# Interface mutations in a nanobody designed against CheW

The target was the bacterial purine-binding chemotaxis protein CheW.

Target sequence: MGEMKVFGIDESTTQSIKEEERVIAFMLNDELIGINIKNVTKITKKLDISPVPKTPEYIIGVMNLRGNIVPVVNLKKMLDLPKSDTIDQEYILIIDTEIGNIGLMIDKVVGAITIENEEILPAPINSIGIDTKYVIGVIITDQEEKEHSKRNLLILLDTDKLFNKKEIQENQE

Starting nanobody (numbered sequentially, as is the target): QLQLVESGGGLVQAGGSMRLSCAASRNIDMDSLGWHRQAPGKQRELVAVIFLSFDDYADSVKGRFTISRDNTKNTVYLQMNSLKVEDTAVYYCAAYDWYSDREYWGQGTQVTVSS

Predicted complex (target, then binder):
Amino acid sequence: MGEMKVFGIDESTTQSIKEEERVIAFMLNDELIGINIKNVTKITKKLDISPVPKTPEYIIGVMNLRGNIVPVVNLKKMLDLPKSDTIDQEYILIIDTEIGNIGLMIDKVVGAITIENEEILPAPINSIGIDTKYVIGVIITDQEEKEHSKRNLLILLDTDKLFNKKEIQENQE
Amino acid sequence: QLQLVESGGGLVQAGGSMRLSCAASRNIDMDSLGWHRQAPGKQRELVAVIFLSFDDYADSVKGRFTISRDNTKNTVYLQMNSLKVEDTAVYYCAAYDWYSDREYWGQGTQVTVSS
């Protein structure tokens, strides 16, 4: 259940108005990952995926979404995360990118999180297991008493960097 | 039926650059496209692959070679930079039509890198 924001910011505060963003949080292995909700078009259960051989290894295949062919990627492989069995991947996160809609196969959907831009910290090099060129930053999340949780850090992905068309500025002529 | 015709090969000095082209006789937007090479006395090996906008490379060429495509011309390219003598090979364009489960190959183009 998401938290509803009420209009009417308290004008008696002397602090500057802080910008907020909403993020879809999901799991890859033991890592909590976030993608800005503005880039998420749909969260859907795993659909029939048609395999496409002779593609990069991180391409699982394609799915037909209302007549549109949407490639589905193994996000763990694309981020070069440790190889493990991808058991119980039930959801695909459909995102909008400059190269079109892409389906991300993820381990588990956690939910939506509201963050303030001032909470975003620089990604520490070599401590998060993901190449920092794909990371906007990290956010320290509130600690919960739930057991088995080491999720006091959310890694905010930069999907524009991750799914950017690599166009070498070569003269085509 | 799909025909692939490579061009752009030839002689180049080590450290140089070269771009290969592969023209297709039909739309290849949904094909898995790749470049392979075969050096004398060796087996053919995958160099680069592209599907839609997603690409990947053999370790031996990563960072030096770039595969790309122009769908309006039904053409796939291989930009080869920082060439080494061991890159000398016949380079083949390949396309895989996953709808029909058919694989197509070009005739190959020779790339010779002199030291």
């Amino acid at each position: 259940m998401g938290e509803m924001k009420v209009f009417g910011i308290d004008e008696s505060t002397t602090q500057s108005i802080k910008e907020e963003e909403r993020v879809i949080a999901f799991m890859l292995n033991d890592e909590l990952i976030g993608i800005n909700i503005k880039n998420v078009t749909k969260i859907t259960k795993k659909l029939d995926i048609s395999p496409v051989p002779k593609t990069p290894e991180y391409i699982i295949g394609v799915m037909n979404l209302r007549g549109n062919i949407v490639p589905v990627v193994n996000l763990k492989k694309m981020l070069d995360l440790p190889k493990s069995d991808t058991i119980d991947q039930e959801y695909i996160l459909i995102i909008d990118t400059e190269i079109g809609n892409i389906g991300l196969m993820i381990d588990k959907v956690v939910g939506a999180i509201t963050i303030e831009n001032e909470e975003i910290l620089p990604a520490p090099i070599n401590s998060i297991g993901i190449d920092t060129k794909y990371v906007i930053g990290v956010i320290i999340t509130d600690q919960e008493e739930k057991e088995h949780s080491k999720r006091n850090l959310l890694i905010l992905l930069d999907t524009d960097k991750l799914f950017n068309k690599k166009e070498i500025q070569e003269n085509q002529e | 039926q799909l025909q692939l015709v490579e061009s752009g090969g030839g002689l180049v000095q080590a450290g140089g650059s070269m771009r290969l082209s592969c023209a297709a006789s039909r739309n290849i937007d949904m094909d898995s496209l790749g470049w392979h090479r075969q050096a004398p006395g060796k087996q053919r090996e995958l160099v680069a692959v592209i599907f839609l906008s997603f690409d990947d490379y053999a370790d031996s060429v990563k960072g030096r070679f770039t595969i790309s495509r122009d769908n309006t011309k039904n053409t796939v390219y291989l930009q080869m930079n920082s060439l080494k003598v061991e890159d000398t090979a016949v380079y083949y364009c390949a396309a895989y039509d996953w709808y029909s489960d058919r694989e197509y190959w070009g005739q190959g183009t020779q790339v010779t890198v002199s030291s």

All structures were computed, so every effect on binding is a prediction rather than a measurement.

## 1. S32A + F54I

Binder Ser32, in CDR1, hydrogen-bonded to the backbone of CheW Pro53 and Lys54, while binder Phe54, in CDR2, occupied a hydrophobic target pocket including Tyr58, Ile59, Pro71 and Ile99. The calculation disfavored the mutant, leaving the starting design as the incumbent. No reliable binding mode emerged; lost hydrogen bonding or altered pocket fit could have been responsible.

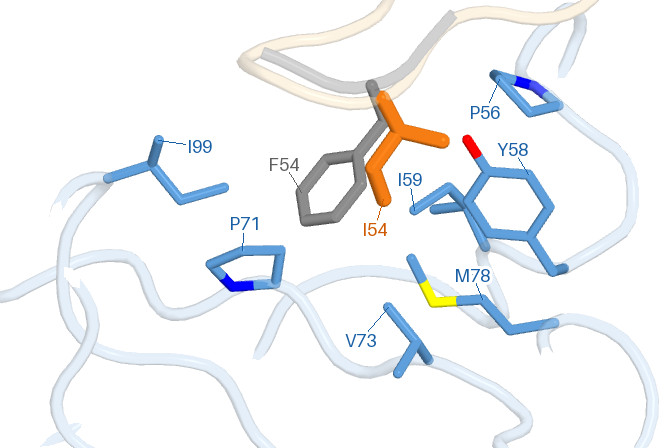
F54I overlaid on the incumbent's pose near CheW Tyr58, Ile59 and Pro71, with the old side chain gray, the new one orange and target residues blue. The close-ups each come from a single predicted structure, whose polar contacts are dashed; only those that persist from model to model count as bonds in the text.

## 2. F51V + L52Y

In CDR2, Phe51 lay against target Val52, Thr55, Ile59 and Val62, and binder Leu52 touched target Pro71. This pair was disfavored. The complex was uncertain, and neither the smaller valine nor the more polar tyrosine could be singled out.

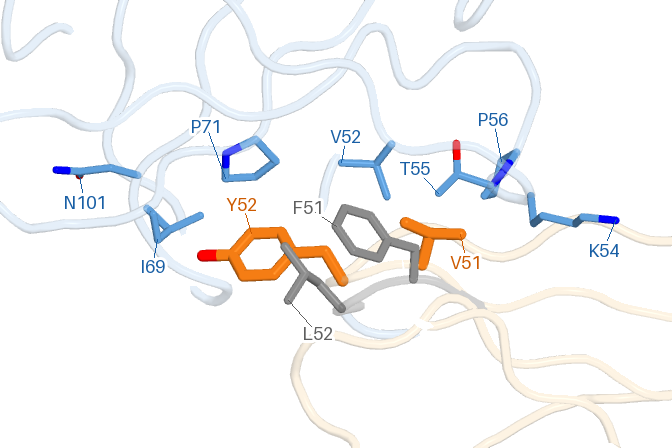
F51V + L52Y overlaid on the incumbent's pose near CheW Val52, Thr55, Ile69 and Pro71.

## 3. V49L

Val49 of CDR2 rested on target Thr55 and Pro56. The calculation was essentially indifferent to leucine, and valine was retained. Leu49 touched target Lys54 and Thr55, apparently trading one contact for a comparable one.

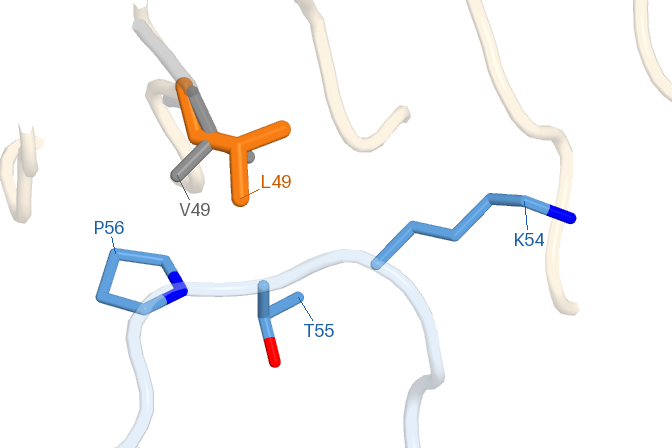
V49L beside CheW Lys54, Thr55 and Pro56.

## 4. Y96E

Tyr96 of CDR3 covered target Pro53 and Lys54. Glutamate was disfavored here. The mutant could not be placed reliably, perhaps because a carboxylate substitutes poorly for a ring against proline and the hydrocarbon part of lysine.

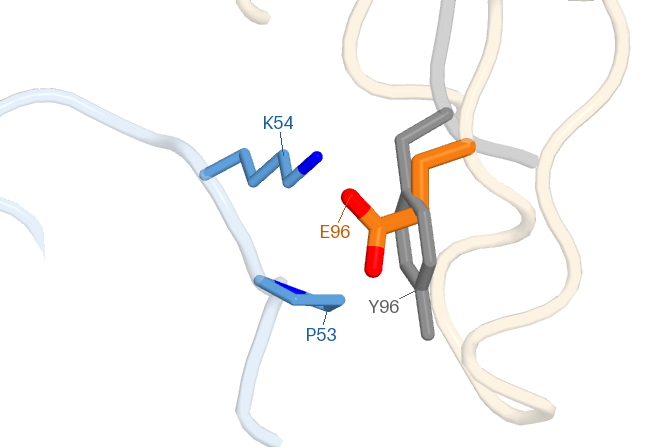
Y96E beside CheW Pro53 and Lys54.

## 5. S53D + E103K

Ser53 of CDR2 touched target Ile99, and Glu103 of CDR3 formed a salt bridge with target Lys54. The incumbent was favored over this mutant, whose contacts remained uncertain. Repulsion between lysines and a charge beside isoleucine were both plausible penalties.

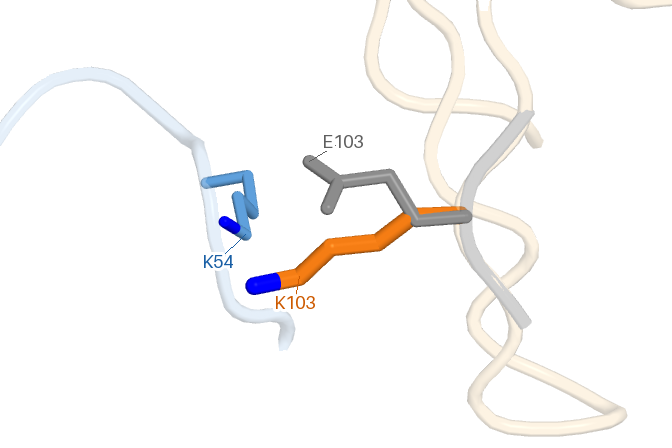
E103K overlaid on the incumbent's pose beside CheW Lys54.

## 6. E103W

This mutation replaced only binder Glu103, the charged partner of target Lys54. The calculation disfavored it and gave no dependable complex. An indole can lie along a lysine, but here it presumably could not compensate for the ion pair.

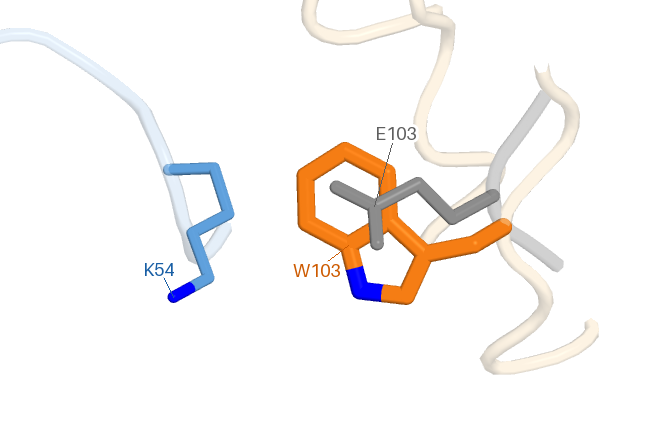
E103W beside CheW Lys54.

## 7. V49W

Tryptophan replaced binder Val49, which contacted target Thr55 and Pro56. The mutant was disfavored, with no well-defined binding mode. Since leucine had been tolerated, the indole probably exceeded the room beside this target loop.

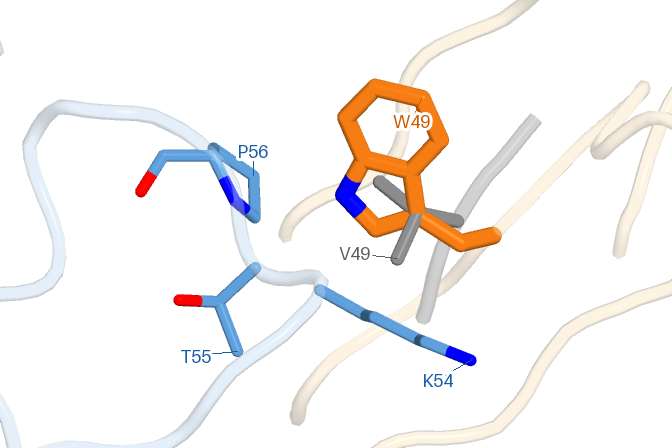
V49W beside CheW Lys54, Thr55 and Pro56.

## 8. E103Q

Binder Glu103, paired with target Lys54, was exchanged for its neutral amide. The calculation favored the incumbent. The mutant's placement was uncertain, but because glutamine nearly preserves glutamate's shape, the result pointed to the negative charge as the important feature.

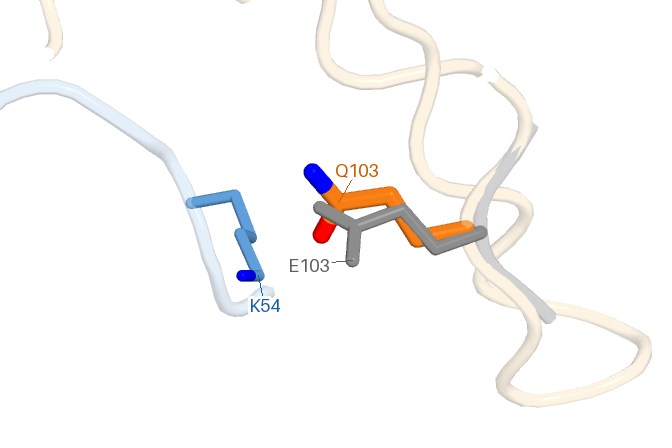
E103Q overlaid on the incumbent's pose beside CheW Lys54.

## 9. V49W + S53F

Aromatic residues replaced binder Val49, next to target Thr55 and Pro56, and binder Ser53, next to target Ile99. The combination was disfavored and yielded no trustworthy contacts. V49W had been unfavorable alone, so the effect of S53F remained unresolved.

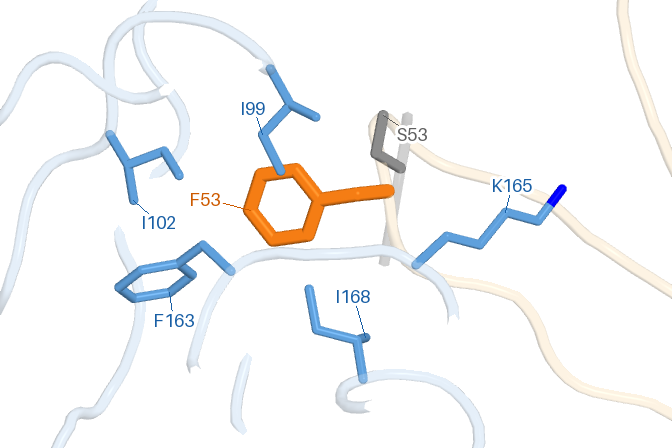
S53F near CheW Ile99, Ile102 and Phe163.

## 10. F54I

Binder Phe54, seated among target Tyr58, Ile59, Pro71 and their hydrophobic neighbors, was mutated with binder Ser32 intact. Isoleucine was disfavored on its own. No convincing complex was obtained, suggesting that hydrophobicity alone did not satisfy this pocket.

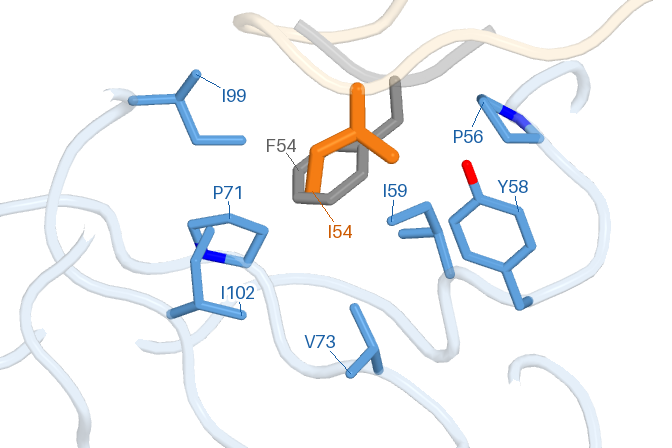
F54I among CheW Tyr58, Ile59, Pro71 and Ile99.

## 11. S32R

Arginine replaced binder Ser32, which hydrogen-bonded to the target backbone at Pro53 and Lys54. The calculation disfavored the change and left the binding mode unsettled. A long, charged side chain probably could not fit where serine had approached the main chain so closely.

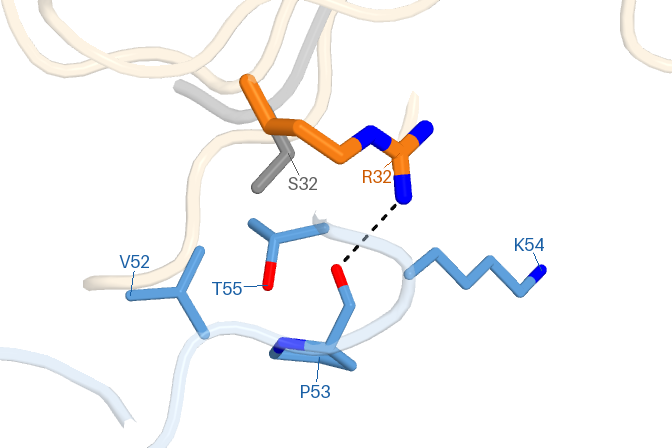
S32R beside CheW Val52, Pro53, Lys54 and Thr55.

## 12. F54L

Leucine replaced binder Phe54, whose ring contacted target Tyr58, Ile59, Pro71, Val73, Met78, Ile99, Ile102 and Phe163. This mutant was strongly favored and became the incumbent.

Leu54 kept these partners except Val73 and Met78. Elsewhere, binder Asp55 gained packing against target Lys166, and binder Ser32 lost its packing against target Lys54. These contacts did not readily explain so large a gain. Leucine, branched farther from the backbone than isoleucine and smaller than phenylalanine, may have fitted with less strain than either.

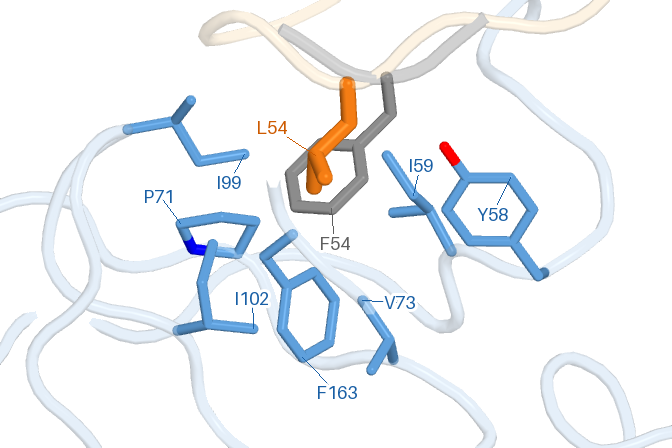
F54L among CheW Tyr58, Ile59, Pro71, Ile99, Ile102 and Phe163.

## 13. D55T

Asp55 of CDR2 made a backbone hydrogen bond to target Tyr58 and lay against target Lys166. Threonine was disfavored, so aspartate stayed. The hydrogen bond survived but the lysine contact disappeared, while Ser68 of the binder framework gained a contact with target Ile168. Removing a negative charge near the lysine was the likely cost.

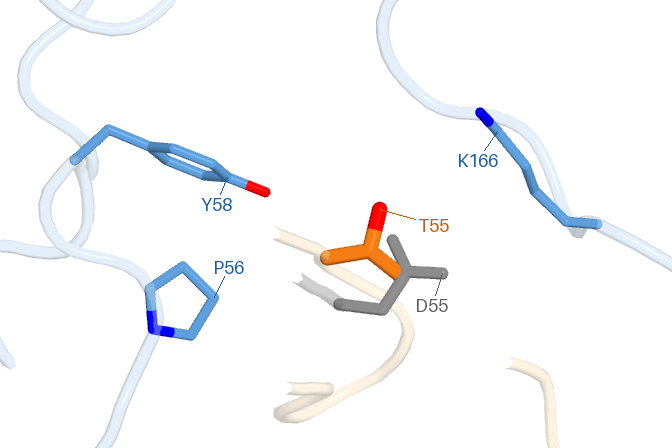
D55T near CheW Pro56, Tyr58 and Lys166.

## 14. L52M

Binder Leu52, in contact with target Pro71, became methionine. The calculation favored this mutation, which joined F54L in the incumbent. Met52 touched both Ile69 and Pro71 of the target, suggesting that its longer, flexible chain covered more of this nonpolar strand surface.

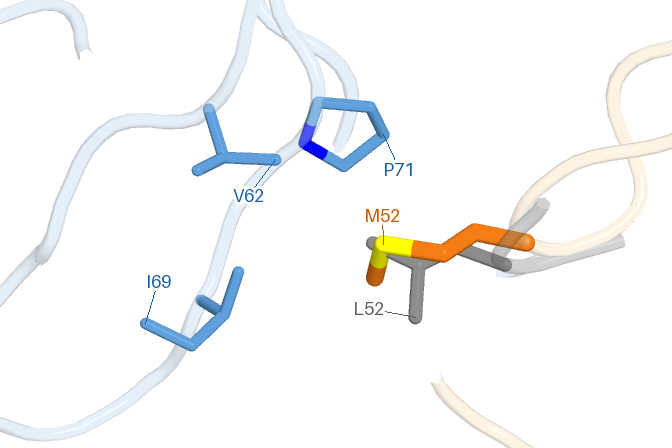
L52M near CheW Val62, Ile69 and Pro71.

## 15. M52F + S53G

Binder Met52 spanned target Ile69 and Pro71, and the adjacent binder Ser53 touched target Ile99. The double mutant was favored, and both mutations were carried forward. Phe52 kept methionine's partners, whereas Gly53 only grazed Ile99. A rigid ring may have packed better, or glycine may have relaxed the CDR2 turn; neither mutation was tested alone.

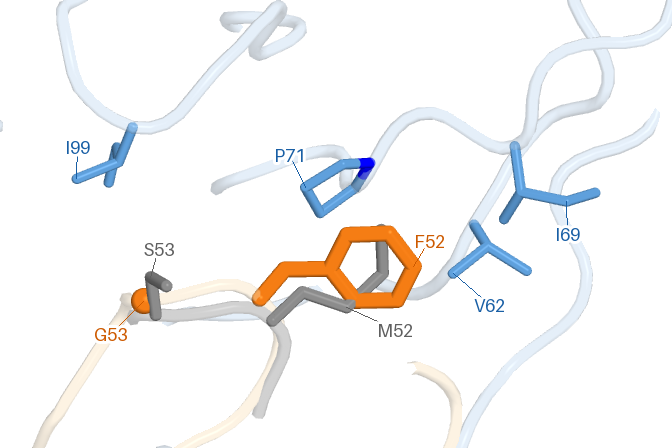
M52F + S53G near CheW Val62, Ile69, Pro71 and Ile99.

## 16. F52Y

This mutation added a hydroxyl to binder Phe52, which rested on target Ile69 and Pro71. Tyrosine was disfavored, and the incumbent stood. The ring kept both partners, and binder Ser32 regained packing against target Lys54, so the contacts did not explain the result. Placing a polar group at a nonpolar surface may have carried a desolvation cost.

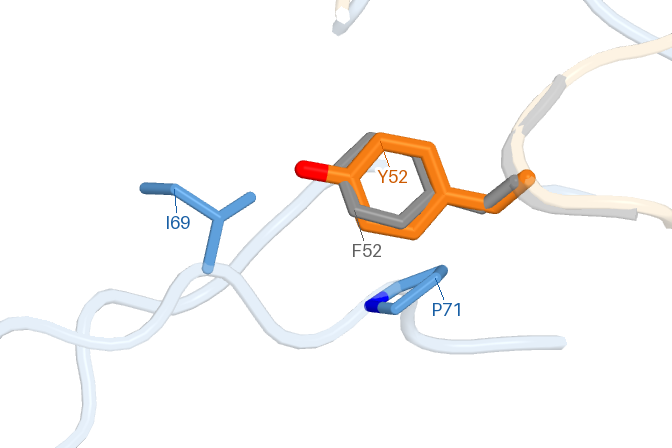
F52Y beside CheW Ile69 and Pro71.

## Final design and predicted preferences of CheW

The best design carried L52F + S53G + F54L. The calculation strongly favored it over the starting nanobody and predicted its interface with confidence.

Final sequence: QLQLVESGGGLVQAGGSMRLSCAASRNIDMDSLGWHRQAPGKQRELVAVIFFGLDDYADSVKGRFTISRDNTKNTVYLQMNSLKVEDTAVYYCAAYDWYSDREYWGQGTQVTVSS

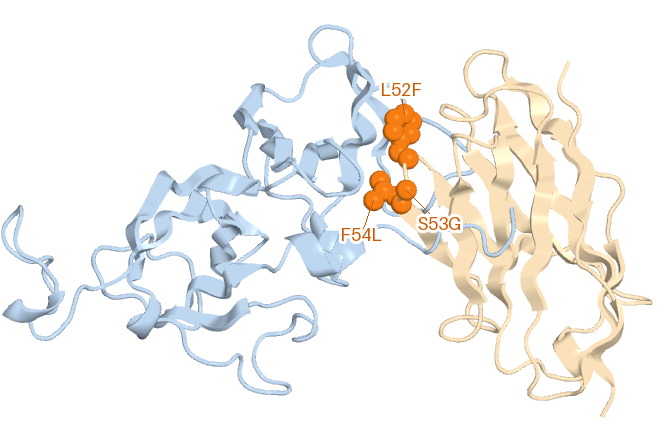
The final complex, with CheW pale blue, the nanobody pale orange and side chains differing from the start shown as orange spheres.

The predictions favored a hydrophobic CDR2 of particular shape. Leucine at binder position 54 suited the pocket around target Tyr58, Ile59 and Pro71 far better than phenylalanine or isoleucine. Binder position 52 did best with a large nonpolar residue spanning target Ile69 and Pro71, especially phenylalanine accompanied by Gly53. Binder Phe51 added neighboring contacts but was never mutated alone, and the contributions of binder Met30, Trp98 and the framework went untested.

Around this core, the predictions favored keeping a small hydrogen-bonding Ser32, an aromatic Tyr96 and a modest aliphatic residue at position 49, all facing the target loop from Pro53 to Pro56. They also favored acidic residues at binder positions 103 and 55, opposite target Lys54 and Lys166, respectively. They argued against removing those charges, placing very bulky residues at binder positions 32 or 49, introducing glutamate at 96, or adding a hydroxyl to the ring at 52.